The starting design is a 123-residue nanobody that sits across a mostly helical face of its target, a PadR family transcriptional regulator from Bacillota, with all three CDR loops in contact. Every structure and outcome here is computed, not measured.

Target sequence: MSTSQMLKGILEGCLLAIISEGEIYGYEMSEKLAKYGFTMASEGSIYPLLIRMQKEGLITSVMKESPSGPKRKYYTLTEKGEEVT

Starting nanobody: QLQLVETGGGLVKPGGSLRLSCVVSGFSLDFYIMAWVRQAPGKELEWVSSILALYGETYYEDSVKGRFTISTDNAKNTLYLQMSSLKPEDTAVYYCARGMGDDPTTVKGFAHWGQGTQVTVSS

Predicted structure:
């Protein structure tokens, strides 16, 4: 099992926990991962996980107006996602 | 530091094959959406294929399905595009690209790419 594969599961769990606390967009997620000690987490590196978790039906997204910036894609848990967190 | 270098292009006859390589440095392929995009003369950039190496998941533009295969070698930090049954309309500069968004099937989702490698399919 590679280092990437071990980190995959841990990062998936952390992202689900972060999303469970409230509606959030990608930049905020990467900031929270960094605060949890994942110094390798960058905005670009979370998207394979988000794509996969959305395909598995654990999260969903919607484009929203942002008070201080461009429209952003916000993520929330689905009912299935809530069951696993 | 971040670097993507494409190689393997060339001149090939219709029906022929080529394998493109993209060696990356400064990041791990596993944690990014990786793609091949191409630009034919006088045309806009066109997305060709993407891979989520962490999950082994691949995507292909309709016109290349069954002819092109995207893959990675994680130990070499290298992305590949195996091209078969090449057609004149496949003639383009091919770029290796790294994703910055959540859509693996559009050019807009890719922010970093290399210098490109020319593929010419001609009699």
């Amino acid at each position: 099992m590679s280092t990437s594969q071990m980190l995959k599961g841990i990062l998936e769990g952390c992202l689900l926990a972060i999303i469970s606390e409230g509606e959030i967009y990608g930049y905020e997620m990467s900031e929270k991962l960094a605060k949890y000690g994942f110094t390798m987490a960058s905005e670009g590196s979370i998207y394979p996980l988000l794509i996969r978790m959305q395909k598995e039906g654990l999260i969903t997204s919607v484009m929203k107006e942002s008070p201080s910036g461009p429209k952003r894609k916000y993520y929330t848990l689905t009912e299935k996602g809530e069951e696993v967190t | 530091q971040l670097q993507l270098v494409e190689t393997g292009g060339g001149l090939v006859k219709p029906g022929g094959s080529l394998r493109l390589s993209c060696v990356v440095s400064g990041f791990s392929l596993d944690f990014y959406i990786m793609a091949w995009v191409r630009q034919a003369p006088g045309k806009e950039l066109e997305w060709v294929s993407s891979i989520l190496a962490l999950y082994g998941e691949t995507y292909y533009e309709d016109s290349v399905k069954g002819r092109f295969t995207i893959s990675t070698d994680n130990a070499k930090n290298t992305l590949y595009l195996q091209m078969s049954s090449l057609k004149p309309e496949d003639t383009a500069v091919y770029y290796c690209a790294r994703g910055m968004g959540d859509d693996p099937t559009t050019v807009k989702g890719f922010a970093h790419w290399g210098q490109g490698t020319q593929v010419t399919v001609s009699s």

Numbering runs sequentially along each chain rather than by an antibody scheme. In CDR1, Asp30 and Phe31 lie against target Ser4, Tyr32 hydrogen bonds to target Ser42, and Ile33 covers target Pro48 and Ile51. In CDR2, Leu52 shares that hydrophobic patch, Leu54 and Tyr55 rest on target Lys8 and Leu49, and Glu57 forms salt bridges with target Arg52 and Lys55. In CDR3, Asp102 pairs with target Lys73 and Pro104 meets target Ile51.

The modeling suggests that p.Phe31Asn + p.Gly99Leu + p.Met100Gln greatly loosens binding relative to the start. Phe31 had packed against target Ser4 and Leu7, while Gly99 and Met100 only grazed the surface. The variant has no reliable pose, so the lost aromatic packing is a plausible cause but cannot be separated from the CDR3 changes.

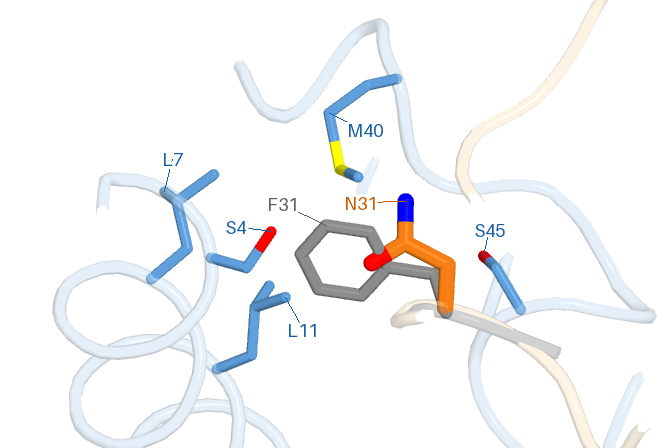
The change p.Phe31Asn is laid onto the earlier pose, old side chain gray and new one orange, with target residues including Ser4 and Leu7 in blue. Only one of the repeated predictions is pictured each time, with dashes for its possible hydrogen bonds; a bond that most other predictions lack is treated as absent in the text.

Put simply, p.Ile33Leu + p.Glu57Arg + p.Tyr59Val is predicted to make the nanobody stick far less tightly. No convincing complex emerges. I suspect the charge reversal, which puts arginine where Glu57 paired with target Arg52 and Lys55, although the other two changes also alter side chains beside target Ile51.

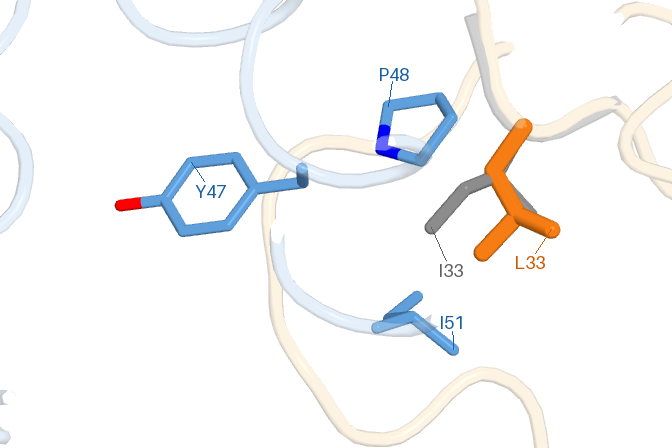
Here p.Ile33Leu is overlaid on the earlier pose near target Tyr47, Pro48 and Ile51.

In predicted binding, the p.Tyr32His + p.Leu54Glu + p.Tyr59Lys variant is badly impaired. It cannot be placed with confidence. Histidine may not reach target Ser42 as Tyr32 did, and glutamate brings a charge where Leu54 lay against target Ser4, Lys8 and Leu49, a spot that may prefer a hydrocarbon.

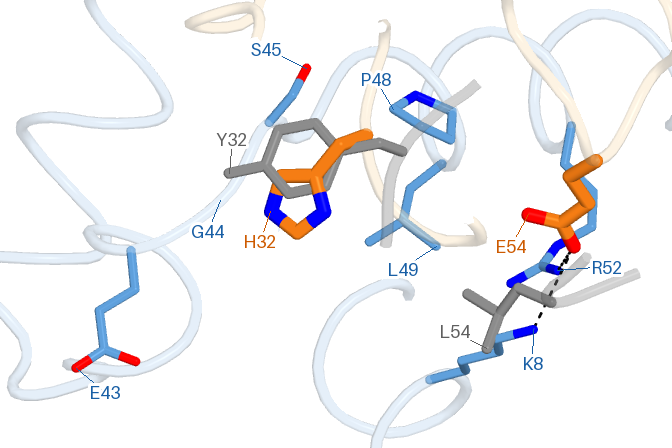
The changes p.Tyr32His + p.Leu54Glu appear with target Lys8, Gly44, Ser45 and Leu49.

As for p.Phe31Leu + p.Tyr32Arg + p.Met100Gly, computed affinity falls sharply. Two CDR1 rings disappear, one from target Ser4 and Leu7 and the other from target Gly44 and Ser45, while glycine may make CDR3 floppier. Without a trustworthy pose, I cannot divide the blame.

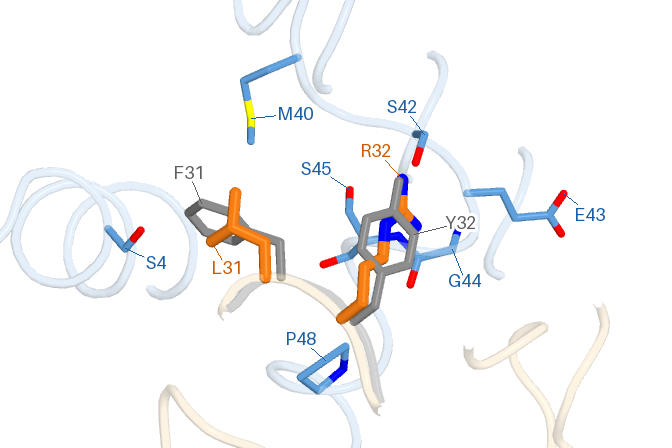
The pair p.Phe31Leu + p.Tyr32Arg is set on the earlier pose beside target Ser4, Ser42, Gly44 and Ser45.

If the binder acquires p.Ser28Asn + p.Phe31Trp + p.Asp102Val, the complex is expected to be much less stable. Its geometry becomes uncertain. Valine can supply neither Asp102's salt bridge to target Lys73 nor its hydrogen bond to target Tyr75, and tryptophan may crowd the Phe31 site. Ser28 had only brushed target Ser4.

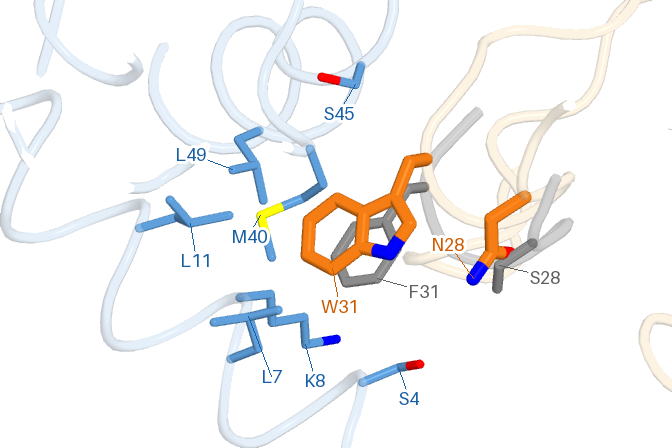
The changes p.Ser28Asn + p.Phe31Trp are shown with target Ser4, Leu7 and Lys8.

For p.Met100Lys alone, the predicted binding outlook is strongly negative. Met100 only skims target Gly44 and Tyr47, yet lysine leaves no dependable pose. Such light contacts do not explain the loss.

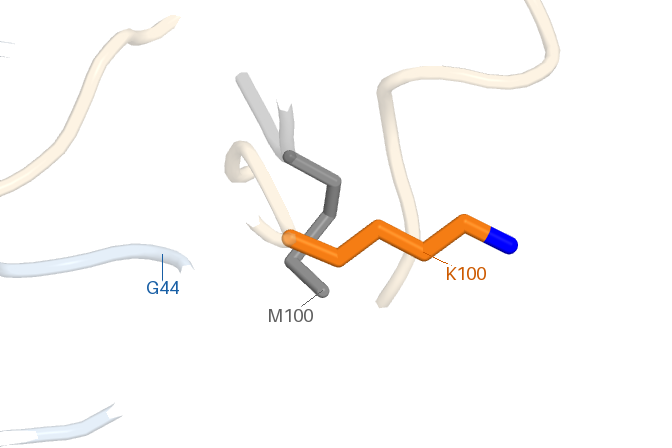
The change p.Met100Lys is shown beside target Gly44.

The model suggests that p.Phe31Ser + p.Leu54Trp + p.Asp102Trp binds far more loosely than the start, which is still the working design. No clear docking survives. Serine gives up the ring against target Leu7, and bulky indoles replace both a packed leucine and the acid facing target Lys73; any of these could contribute.

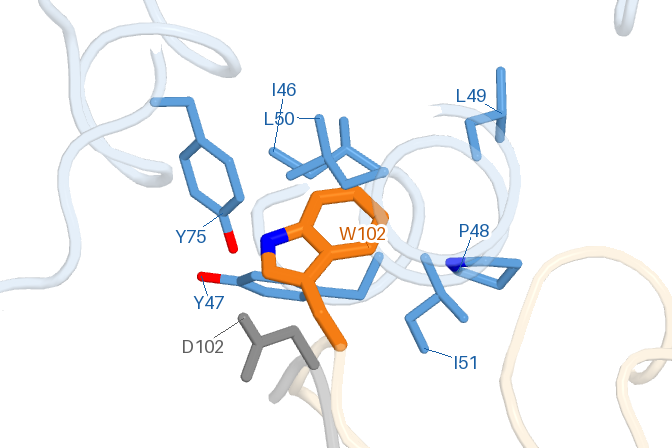
Here p.Asp102Trp is laid onto the earlier pose among target Tyr47, Ile51 and Tyr75.

In plain terms, p.Met100Lys + p.Gly101Asp + p.Pro104Ile is predicted to make the nanobody stick more tightly, and all three enter the working design. Ile104 packs against target Ile51 as proline did, while Lys100 and Asp101 remain at the fringe. Asp102 gains packing with target Ile51, and Glu57 loses its packing with target Lys55 but keeps the salt bridge. Since Lys100 alone was damaging, its effect evidently depends on its neighbors. Perhaps Asp101 balances its charge, or removing proline lets the loop settle differently.

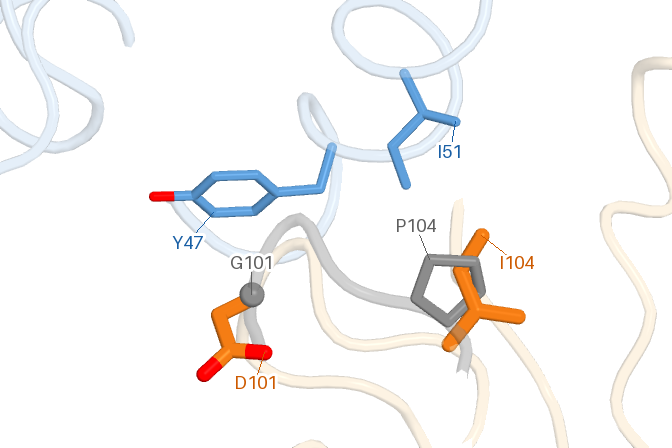
The changes p.Gly101Asp + p.Pro104Ile appear with target Tyr47 and Ile51.

In modeled binding, the p.Ala111Asp variant is improved, and this change is carried forward too. Neither residue at this CDR3 position makes a lasting target contact, and Ile33 even loses its packing against target Pro48. The contacts do not account for the gain; an effect on loop shape or overall charge is only a guess.

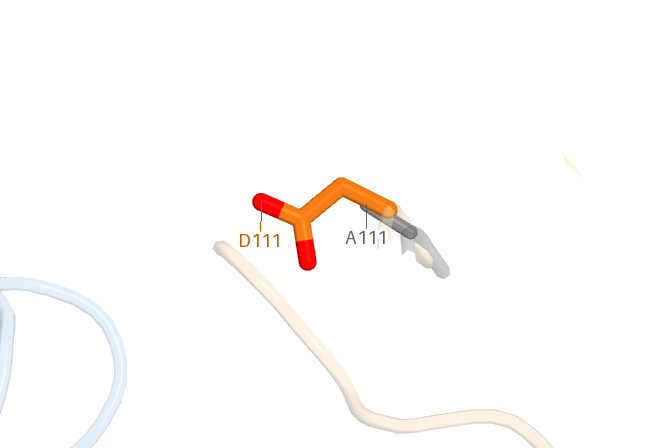
The change p.Ala111Asp is shown with no target residue near enough to draw.

Turning to p.Leu52Val, predicted affinity weakens. Leucine spans target Pro48 and Ile51, whereas the shorter valine reaches only the proline. Ile33 also comes off target Ile51, and Asp102 loses packing with target Tyr47 and Lys73, suggesting that leucine's reach helps seat the neighboring loops.

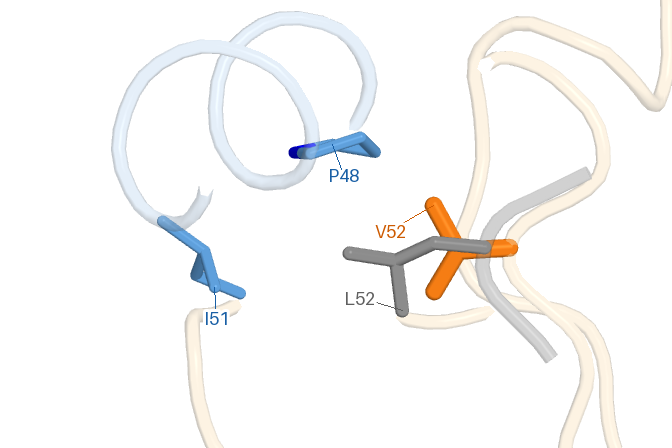
The change p.Leu52Val is shown against target Pro48 and Ile51.

Should the binder take on p.Asp30Ile + p.Lys100Ala + p.Asp101Gly, the modeled complex is much less stable. Isoleucine cannot keep Asp30's hydrogen bond to target Ser4 and hardly meets that residue. Leu54 also loses its packing there and its backbone hydrogen bond to target Gln5. In CDR3, Asp101 has come to pack against target Tyr47 in the working design, and glycine gives that up, while position 100 stays peripheral. Both ends of the interface seem to suffer.

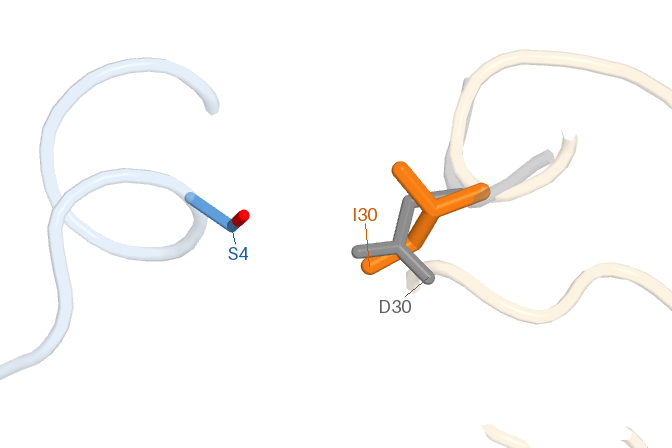
The change p.Asp30Ile is shown next to target Ser4.

The computed outlook for p.Asp102Pro is a large loss of binding. The aspartate lay against target Tyr47, Ile51 and Lys73, forming a salt bridge with the lysine, and the variant finds no settled pose. Proline both removes the charge and restricts the backbone, so either could be responsible.

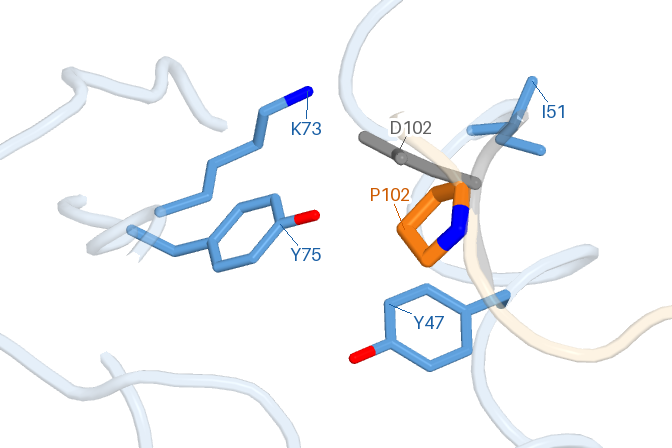
Here p.Asp102Pro is overlaid on the earlier pose with target Tyr47, Ile51, Lys73 and Tyr75.

The modeled complex suggests that p.Asp101Gly loosens binding relative to the working design. Packing against target Tyr47 dwindles to a glancing touch. This reversion isolates a contribution from Asp101, plausibly through that contact, charge balance or a less flexible loop.

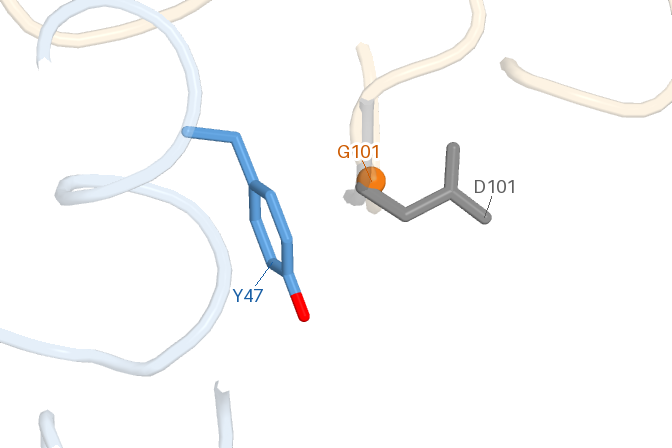
The change p.Asp101Gly is shown beside target Tyr47.

Simply put, p.Tyr32Trp + p.Tyr55Phe + p.Asp102Phe is expected to make the nanobody hold far less tightly. No credible pose remains. The changes remove the groups that bonded to target Ser42, Glu12 and Lys73, respectively, which suggests that aromatic bulk cannot replace this set of polar contacts.

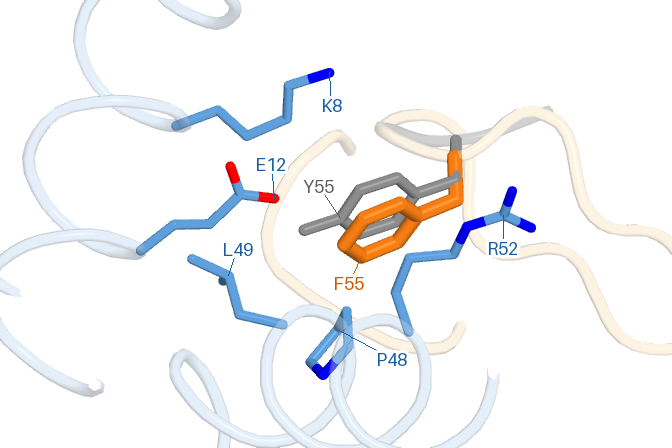
The change p.Tyr55Phe is set on the earlier pose near target Lys8, Glu12 and Arg52.

For binding, the p.Phe31Tyr + p.Tyr32Gly + p.Leu54Tyr variant is predicted to be severely impaired. Its placement is unresolved. Glycine strips away the ring that covered target Gly44 and Ser45, and the new tyrosines may be too large or polar near target Leu7 and Leu49.

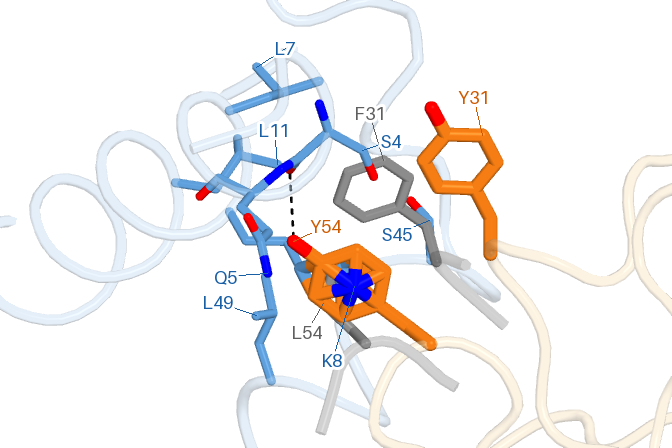
The changes p.Phe31Tyr + p.Leu54Tyr appear with target Ser4, Leu7, Lys8 and Leu49.

As for p.Phe31Gly, modeled affinity drops steeply. With no side chain left to meet target Ser4 and Leu7, the nanobody no longer docks convincingly. This single change points to Phe31 as an anchor, though added backbone freedom may also matter.

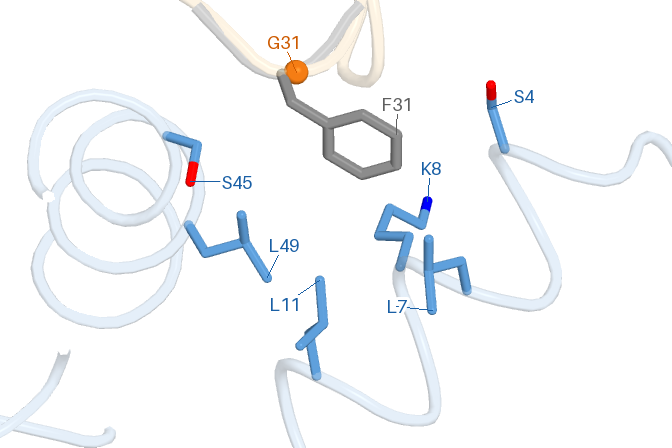
Here p.Phe31Gly is laid onto the earlier pose by target Ser4, Leu7 and Leu11.

Assuming the binder acquires p.Glu57Tyr, the complex is predicted to be far less stable. Tyrosine lies against target Arg52 and Lys55 and hydrogen bonds to the arginine, but the salt bridges are gone. Phe31 gains a backbone hydrogen bond with target Ser45, while Tyr32 loses its bond to target Ser42, and Asp30 and Leu54 lose packing with target Ser4. Neutral contacts appear a poor substitute for an acid at this basic patch.

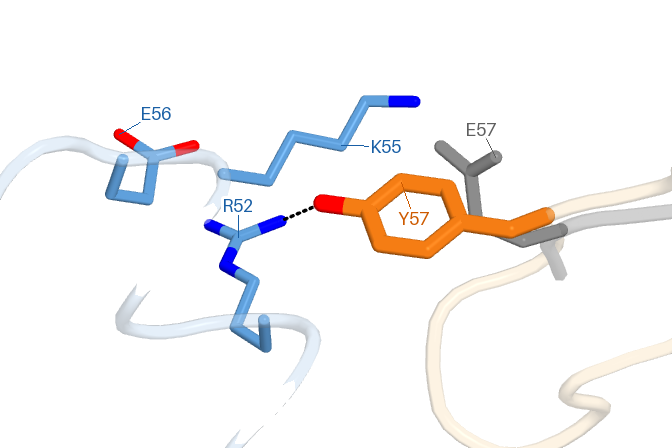
The change p.Glu57Tyr is shown with target Arg52, Lys55 and Glu56.

With p.Phe31Leu, the predicted binding outlook is negative. Leucine keeps target Ser4 but loses target Leu7. Asp30 trades packing with target Ser4 for a hydrogen bond to target Ser2, and Ile33 regains target Pro48. The loss is milder than with glycine, consistent with a smaller hydrophobe doing part of the ring's job.

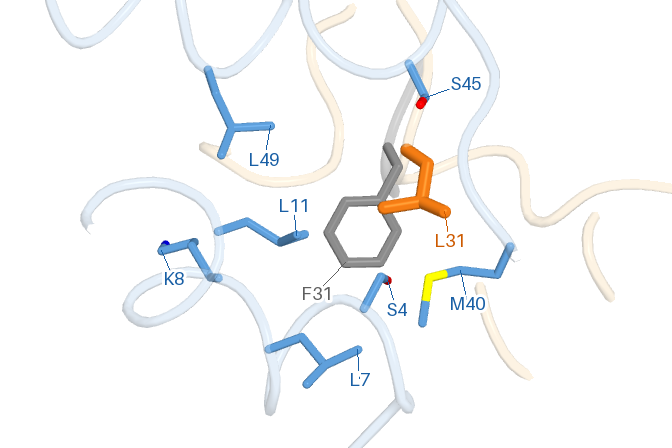
The change p.Phe31Leu appears among target Ser4, Leu7 and Leu11.

The model suggests that p.Lys100Gln loosens binding compared with the working design. Both side chains merely graze target Gly44 and Tyr47, and Ile33 recovers its packing with target Pro48, so the contacts leave the preference for lysine unexplained.

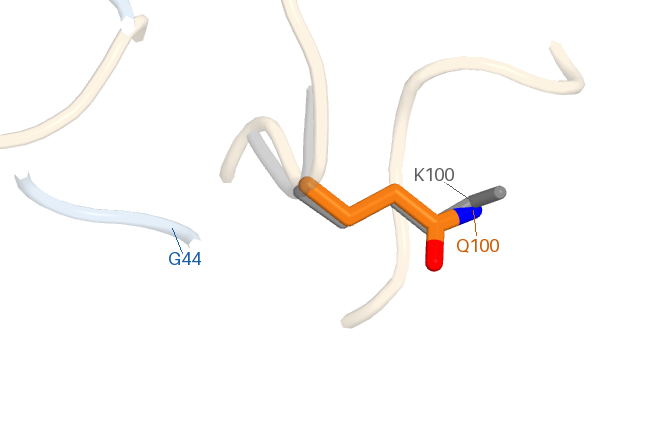
The change p.Lys100Gln is shown near target Gly44.

The best design overall therefore carries p.Met100Lys + p.Gly101Asp + p.Pro104Ile + p.Ala111Asp, all in CDR3. It is predicted to bind far better than the start, with moderate confidence in the modeled interface.

Final nanobody: QLQLVETGGGLVKPGGSLRLSCVVSGFSLDFYIMAWVRQAPGKELEWVSSILALYGETYYEDSVKGRFTISTDNAKNTLYLQMSSLKPEDTAVYYCARGKDDDITTVKGFDHWGQGTQVTVSS

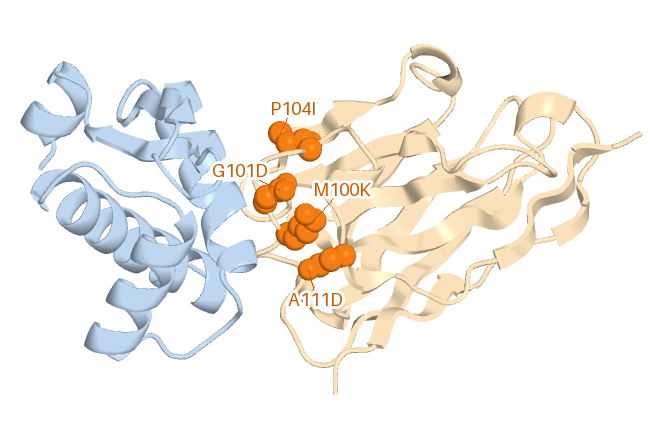
The whole final complex has the target in pale blue and the binder in pale orange, with side chains that differ from the start as orange spheres.

Against this target, the predictions favor a hydrophobic center bordered by acids. The binder does best with phenylalanine at 31 to reach target Leu7, leucine at 52 to span target Pro48 and Ile51, Glu57 facing target Arg52 and Lys55, and Asp102 facing target Lys73. Hydrogen bonding side chains at Asp30, Tyr32 and Tyr55 and aliphatic ones at Ile33 and Leu54 also look worth keeping, though these are only changed in combination.

In CDR3, the predictions favor Lys100, Asp101 and Ile104 as a set, with the aspartate against target Tyr47 and the isoleucine against target Ile51, plus Asp111 away from the contact surface. They argue against shrinking positions 31 or 52, removing the acids at 57, 101 or 102, and introducing Lys100 without its accompanying loop changes.